The binder covers a largely hydrophobic surface on a DUF192 domain-containing protein from Bacillus, where phenylalanines from a short helix and nearby loops lie beside a few basic residues. Every structure here is a model, so read each effect on binding as computed rather than measured.

Target sequence: MKLLNTANGIVVAERITNAHSFFSRLKGLMFTRAFPAGSALHIQPCRSIHTFFMNYAIDVVFVDSHFEVVAVLENMQPKRVSKVYSEAASAIELPAGTIERTGINPGMILTRIRRGGNDL

Starting binder, a 94-residue minibinder: SKEEMKAFMLKVLKKLIKLIKEYLKELKAGKDVNETIHILETAADLFRDTVKNYAKLAPGDNDPVTRAVAALAKEFKGLDKEFQKAKKEALAAQ

Here is the predicted structure of the unmutated complex.
């Protein structure tokens, strides 16, 4: 599944993976050396993100149940906790700089699309 | 595997104890009180949730990892009491 910004047609991530179980949500990207290029991690449910054991900064996008952007956190540093976004249903973790590069803002709608074998 | 998940959870619990101790010192020093409280509350909730889910994963286990988790849970109870006291004092001083 790719992640797309529907407002401008820009591909946000070539690969989005889900973290639904306690273990997958706990594990996330803790202790890893780098965010996998072109990847996004979708954490559901989630209304707040912590970076306690991260080794690098990330971008975070909070979305509601319709994948409408509620809030964005650019370049969230390790050892931080976000505020609680009561309107969020889930969070999408992205490589630092992705929000700026892809023009993601509150009110925009993101969508997941199949990775086609015919993609350019 | 179950054993890899148990070991990972133990690693997280050890790191959380260290993080709680570090931020508890900052709270007692009165630095960034509201942010420090938020960090400590989040870490404490994560600790409790991890222990709870460890118990679901490993019911009745008594291996060295499980005993280490139990020892950390006991240590956490003392730290949480210390945190609640320090939180009350820091908020009263504002």
């Amino acid at each position: 599944m790719k992640l797309l910004n529907t407002a401008n047609g820009i591909v946000v991530a070539e690969r989005i993976t889900n973290a639904h179980s306690f273990f997958s949500r706990l594990k996330g990207l803790m202790f890893t050396r780098a965010f996998p290029a072109g990847s996004a991690l979708h954490i559901q449910p989630c209304r707040s993100i912590h970076t306690f054991f991260m080794n690098y900064a990330i971008d975070v996008v909070f979305v509601d149940s319709h994948f409408e952007v509620v809030a964005v956190l650019e370049n969230m540093q390790p050892k931080r906790v976000s505020k609680v976004y009561s309107e969020a249903a889930s969070a999408i973790e992205l490589p630092a700089g992705t929000i700026e590069r892809t023009g993601i803002n509150p009110g925009m709608i993101l969508t997941r699309i199949r990775r086609g074998g015919n993609d350019l | 595997s179950k054993e890899e998940m148990k070991a990972f959870m133990l690693k997280v619990l050890k790191k959380l104890i260290k993080l709680i101790k570090e931020y508890l010192k900052e709270l007692k020093a009165g630095k960034d009180v509201n942010e420090t409280i938020h960090i400590l509350e989040t870490a404490a909730d994560l600790f409790r949730d991890t222990v709870k889910n460890y118990a679901k994963l490993a019911p009745g286990d008594n291996d060295p990892v499980t005993r280490a988790v139990a020892a950390l849970a006991k240590e956490f109870k003392g730290l949480d009491k210390e945190f609640q006291k320090a939180k009350k004092e820091a908020l009263a001083a504002q």

The binder's first helix lies along the target's Phe22, Phe23, Leu26, Lys27, Met30, Phe31, Phe52 and Phe53, while its second reaches across to the target's His50 and Val81. All mutations are in the binder, and each mutant is compared with the parent sequence, the best design up to that point.

On the second helix, Thr42 touches the target's Phe52 and Val81, and Thr50 grazes its Phe22 and Leu26. Could you tell me whether tyrosine in place of Thr42, with valine in place of Thr50, improves affinity?

Prediction: No, affinity is steady, and the parent stays. Tyr42 adds the target's His50 and Val50 settles against its Phe22 and Leu26, but binder Leu46 shifts from target Leu26 to Phe52. Gains and losses may cancel.

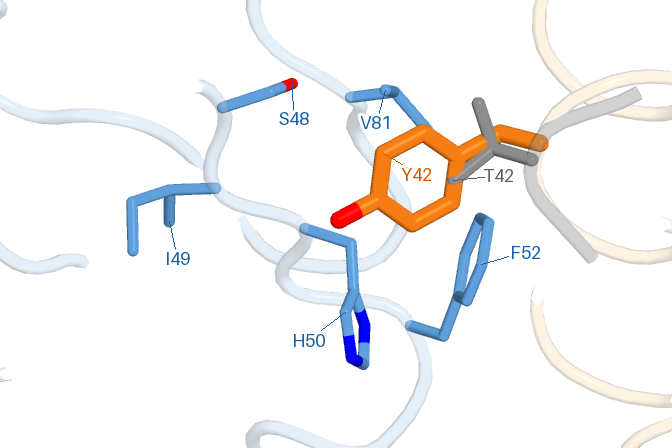
Tyrosine in place of Thr42 near target His50, Phe52 and Val81, with the old side chain gray, the new one orange and target residues blue. Only one of the repeated predictions is pictured each time, with dashes for its possible hydrogen bonds; the description keeps to bonds found in a majority of the models.

Leu46, on the second helix, rests against the target's Leu26 and His50. Is binding enhanced by methionine in place of Leu46?

Prediction: No, it is essentially unaltered, so leucine remains. Methionine keeps both contacts and also reaches the target's Met30 and Phe52. A flexible hydrophobic chain seems an adequate substitute, though touching more residues brings no advantage.

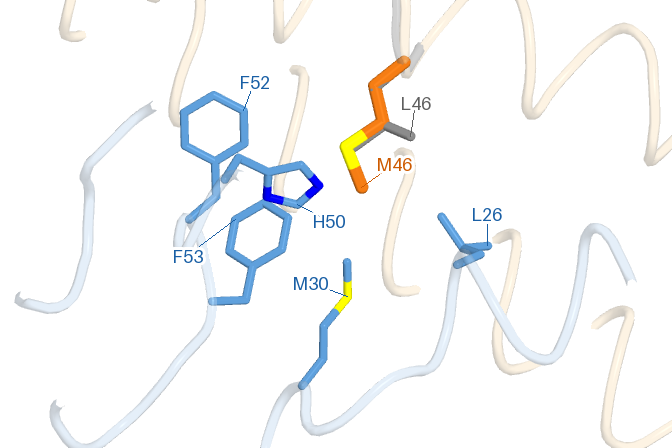
Methionine in place of Leu46, with target Leu26, Met30, His50 and Phe52.

First-helix Leu16 meets the target's Phe53, and second-helix Asp49 skims its Phe22. Arginine in place of Leu16, with glutamate in place of Asp49: keep or toss, binding-wise?

Prediction: Toss; binding worsens sharply. Both new residues touch those same rings, but binder Val12 and Leu46 lose the target's Leu26. Placing arginine's charge among hydrophobic groups is a plausible cause, though the pair is not separated.

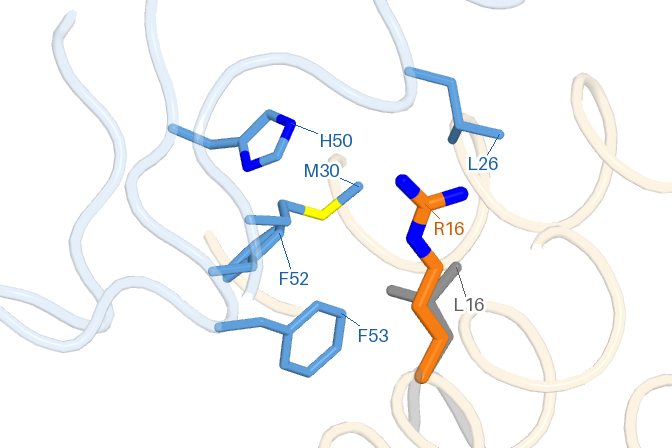
Arginine in place of Leu16, with target Leu26, Phe52 and Phe53.

Second-helix His38 touches the target's Val81 and hydrogen-bonds to the backbone of its Ser82, while third-helix Pro64 has no lasting target contact. Which direction does binding move with leucine in place of His38 and alanine in place of Pro64?

Prediction: Upward, and both mutations enter the parent sequence. Leu38 gives up the hydrogen bond but keeps Val81, a natural partner for a nonpolar chain. Ala64 stays off the interface and might steady its helix. Either could be responsible.

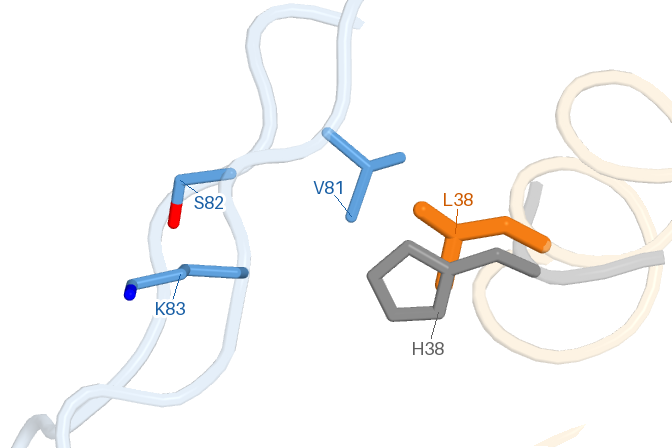
Leucine in place of His38, with target Val81 and Ser82.

Leu38 now lies against the target's Val81, and Leu46 against its Leu26 and His50. Could I trouble you to assess whether lysine in place of Leu38, with alanine in place of Leu46, makes a better or a worse binder?

Prediction: A worse binder, so both leucines stay. Lys38 keeps Val81 and restores the bond to the target's Ser82, but Ala46 hardly reaches the surface, and binder Phe8 loses the target's Phe23, Lys27 and Phe31. Alanine may leave a hollow that unsettles the fit.

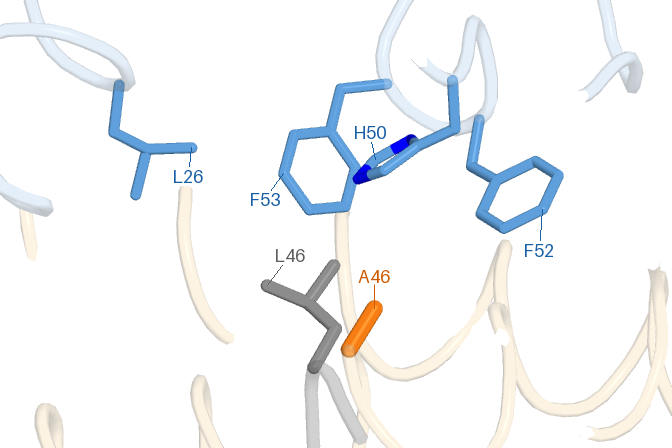
Alanine in place of Leu46, with target Leu26, His50, Phe52 and Phe53.

Lys11, on the first helix, lies across the target's Phe31. Would you tell me whether aspartate in place of Lys11 improves affinity?

Prediction: No, affinity drops, and lysine is retained. Aspartate only brushes the ring. Lysine's long hydrocarbon stem can cover an aromatic face, which a short, acidic side chain probably cannot.

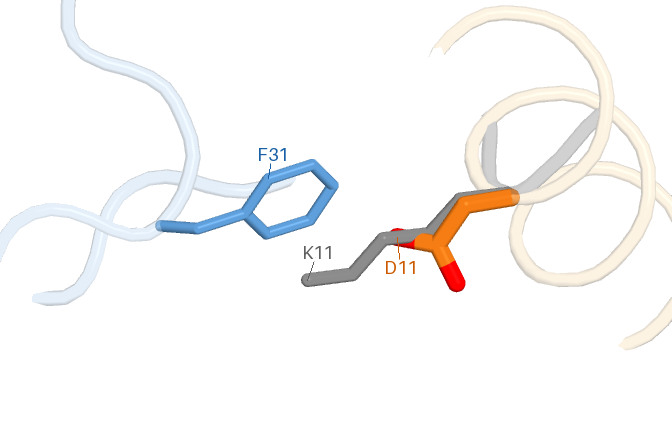
Aspartate in place of Lys11, with target Phe31.

First-helix Tyr23 has a glancing contact with the target's Lys79, as Asp49 does with its Phe22. Is binding enhanced by glutamine in place of Tyr23 together with leucine in place of Asp49?

Prediction: No, it is essentially unaltered, and neither is adopted. Gln23 makes no lasting contact, while Leu49 leans on the target's Phe22. Both positions appear peripheral, unless their effects offset each other.

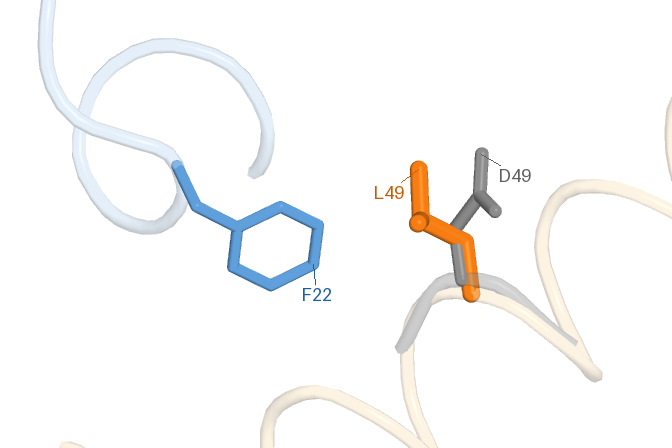
Leucine in place of Asp49, with target Phe22.

Leu38 touches the target's Val81, and Thr50 lies just within reach of its Phe22 and Leu26. Histidine in place of Leu38, with isoleucine in place of Thr50: keep or toss?

Prediction: Either. Binding is about the same, so the parent stands. His38 regains its bond to the target's Ser82 and Ile50 presses on its Phe22 and Leu26, while binder Val12 and Leu46 lose Leu26. This even result cautions against crediting leucine alone for the earlier gain.

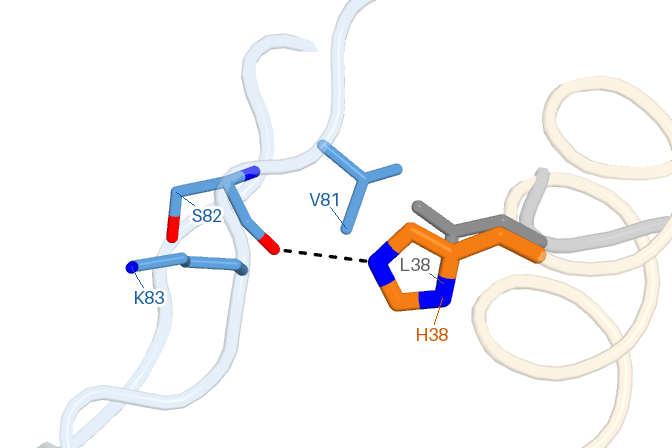
Histidine in place of Leu38, with target Val81 and Ser82.

One turn apart on the first helix, Val12 contacts the target's Leu26 and Leu16 its Phe53. Which way does binding move with isoleucine in place of both Val12 and Leu16?

Prediction: Steeply downward, and the pair is dropped. Ile12 leaves Leu26 to join Ile16 on the target's Phe53, and binder Phe8 loses the target's Phe23, Lys27 and Phe31. Both replacements are hydrophobic, which suggests that shape matters here.

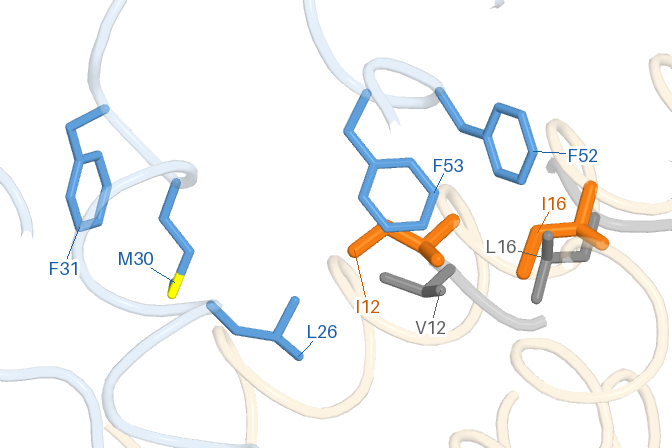
Isoleucine in place of Val12 and Leu16, with target Leu26, Phe31 and Phe53.

First-helix Met9 touches the target's Phe22, and Leu46 its Leu26 and His50. Does leucine in place of Met9, with asparagine in place of Leu46, make a better or a worse binder?

Prediction: A worse binder, leaving the parent unchanged. Leu9 moves to the target's Phe23. Asn46 hydrogen-bonds to the target's His50 but gives up Leu26, and that bond may be poor payment for the hydrophobic contact.

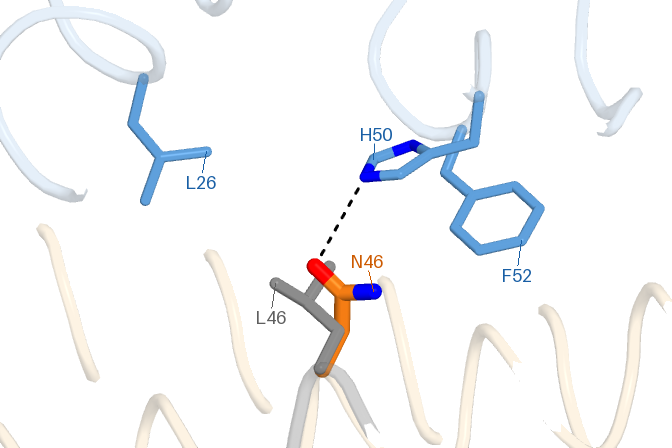
Asparagine in place of Leu46, with target Leu26, His50 and Phe52.

Lys11 and Lys15 of the first helix both touch the target's Phe31, and Lys15 also meets its Phe53. Could you tell me whether leucine in place of Lys11, with methionine in place of Lys15, improves affinity?

Prediction: No, affinity drops greatly, and the lysines stay. The mutant cannot be placed reliably on the target, so contacts offer no explanation. Perhaps these positions need a nonpolar stem ending in a water-facing positive charge.

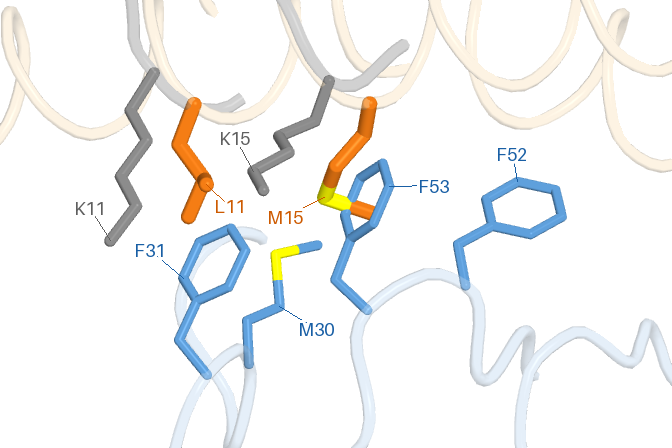
Leucine in place of Lys11 and methionine in place of Lys15, laid onto the parent's pose, with target Phe31 and Phe53.

Val12 sits against the target's Leu26, and Leu19, farther along the same helix, against its Phe52 and Phe53. Is binding enhanced by leucine in place of Val12 plus glutamine in place of Leu19?

Prediction: No, it is greatly diminished, and both are discarded. Leu12 adds the target's Phe53, while Gln19 trades the two rings for a hydrogen bond to the Phe52 backbone and contact with target Lys79. Binder Phe8 again loses much of its hold. Crowding at position 12 and polarity at 19 could both contribute.

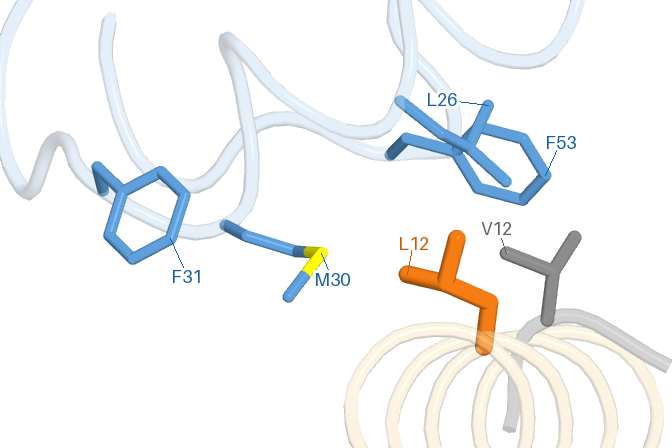
Leucine in place of Val12, with target Leu26, Met30, Phe31 and Phe53.

Leu19 covers the target's Phe52 and Phe53, and Leu46 its Leu26 and His50. Tyrosine in place of both Leu19 and Leu46: keep or toss?

Prediction: Toss; binding worsens markedly. No dependable bound arrangement emerges, so any reason is tentative, but two bulky rings may not fit where the leucines do.

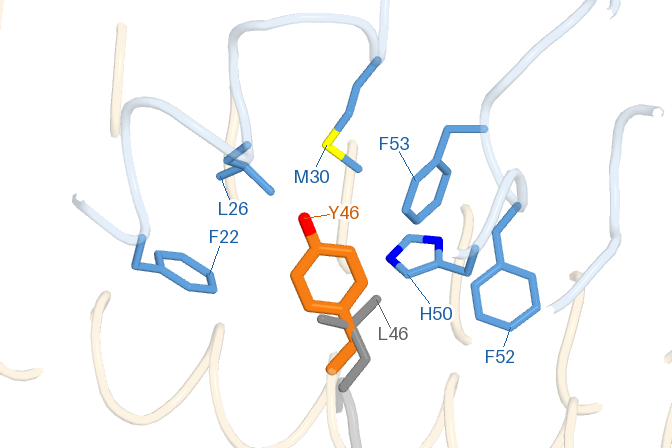
Tyrosine in place of Leu46, with target Leu26, His50, Phe52 and Phe53.

Met9 rests on the target's Phe22. Which direction does binding move with aspartate in place of Met9?

Prediction: Downward, so methionine stays. Asp9 touches the target's Phe23 instead, and binder Leu19 slips off target Phe53. Leucine here also lost Phe22, suggesting that methionine's long, flexible reach is useful.

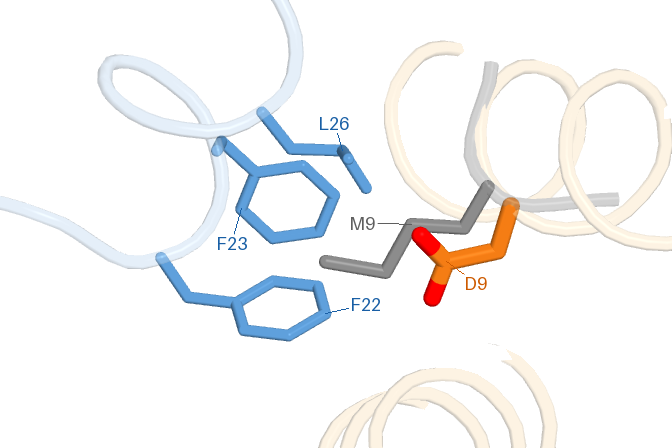
Aspartate in place of Met9, with target Phe22, Phe23 and Leu26.

Val12 has the target's Leu26 as its partner. Could you assess whether phenylalanine in place of Val12 makes a better or a worse binder?

Prediction: A worse binder, and valine remains. The ring keeps Leu26 and adds the target's Met30 and Phe53, but binder Leu46 shifts from Leu26 to target Phe52. Every mutant that enlarges position 12 fares worse, which points to limited room.

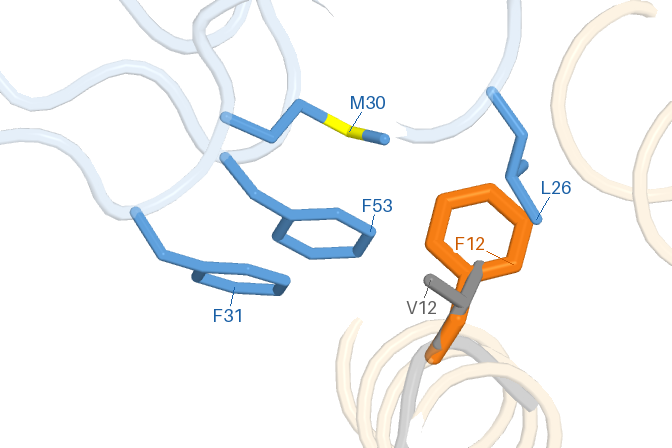
Phenylalanine in place of Val12, with target Leu26, Met30 and Phe53.

Met5, near the start of the first helix, touches the target's Phe23. I'd be obliged if you could tell me whether glutamate in place of Met5 improves affinity.

Prediction: Yes, affinity improves, and Glu5 joins the parent sequence. It still touches Phe23, so the contacts do not explain the gain. Glutamate often stabilizes the beginning of a helix, and its charge may suit the nearby basic target surface.

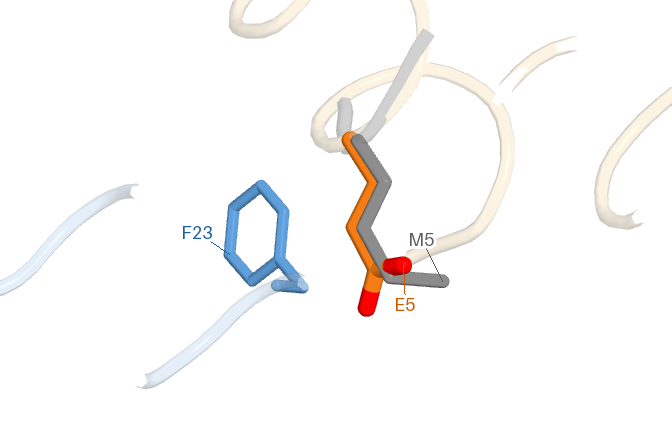
Glutamate in place of Met5, with target Phe23.

Leu16 and Leu19 share the target's Phe53, and Leu19 also meets its Phe52. Is binding enhanced by valine in place of Leu16 with tyrosine in place of Leu19?

Prediction: No, it is much diminished, and the leucines stay. Val16 keeps Phe53, and Tyr19 keeps both rings while hydrogen-bonding to the Phe52 backbone and touching target Lys79. However, binder Glu22 loses its salt bridge to Lys79, and binder Leu46 leaves target Leu26. The altered shapes probably fit less well.

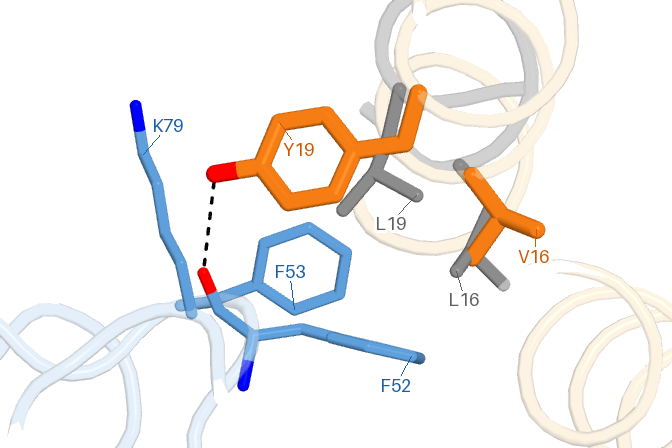
Valine in place of Leu16 and tyrosine in place of Leu19, with target Phe52, Phe53 and Lys79.

On the first helix, Tyr23 grazes the target's Lys79, and Lys25 has no lasting target contact. Threonine in place of Tyr23, with alanine in place of Lys25: keep or toss?

Prediction: Keep; binding improves, and both are carried forward. Thr23 still only skims Lys79, Ala25 stays clear of the target, and binder Glu22 loses its salt bridge to Lys79. The contacts leave the gain unexplained, though alanine favors helices and removes a positive charge.

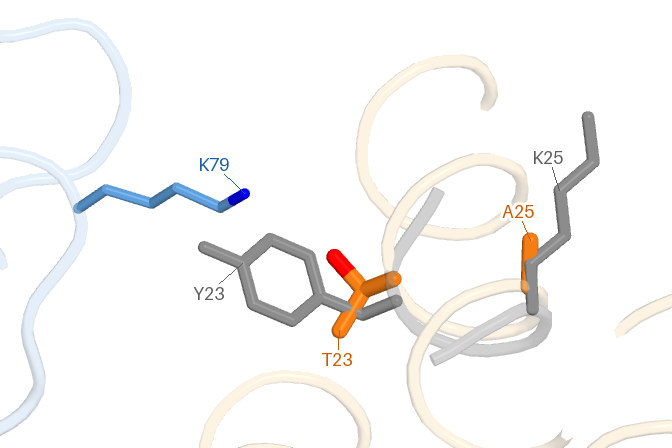
Threonine in place of Tyr23 and alanine in place of Lys25, with target Lys79.

This mutant is the best design overall, carrying Glu5, Thr23, Ala25, Leu38 and Ala64. It is predicted to bind far better than the starting binder, with a confidently modelled interface.

Final sequence: SKEEEKAFMLKVLKKLIKLIKETLAELKAGKDVNETILILETAADLFRDTVKNYAKLAPGDNDAVTRAVAALAKEFKGLDKEFQKAKKEALAAQ

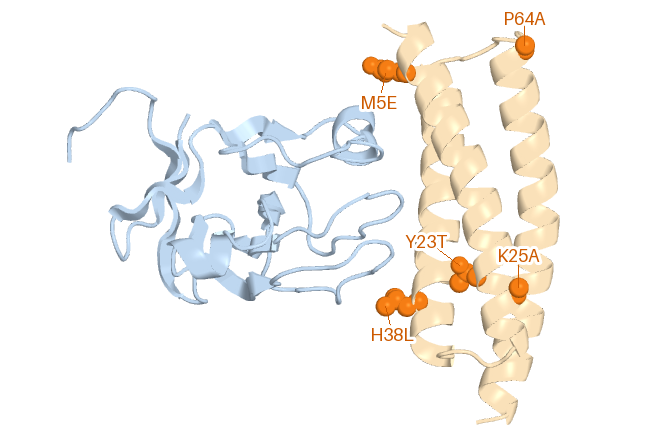
The final complex, with the target pale blue, the binder pale orange and side chains that differ from the start as orange spheres.

For this target, the predictions favor a closely fitted hydrophobic center. Binder Phe8 spans the target's Phe23, Leu26, Lys27, Met30 and Phe31. Methionine suits position 9 beside target Phe22, and compact valine suits position 12 beside target Leu26. Leucines at 16 and 19, with Ile39, Thr42 and Ala43, cover the target's Phe52 and Phe53, while position 46 takes leucine or methionine.

Around that center, the predictions favor lysines at 11 and 15 over target Phe31 and glutamate at 5. Binder Glu26 and Glu35 form modelled salt bridges with the target's Lys79 and Arg80, and position 38 accepts leucine or histidine against target Val81. The gains come from mutations at or beyond the interface's edge. Avoid enlarging position 12, putting aspartate at 9 or 11, or replacing both lysines with hydrophobic residues. Judging from paired mutations, also avoid reshaping 16 and 19, or making 46 tiny, polar or aromatic, even for an extra hydrogen bond.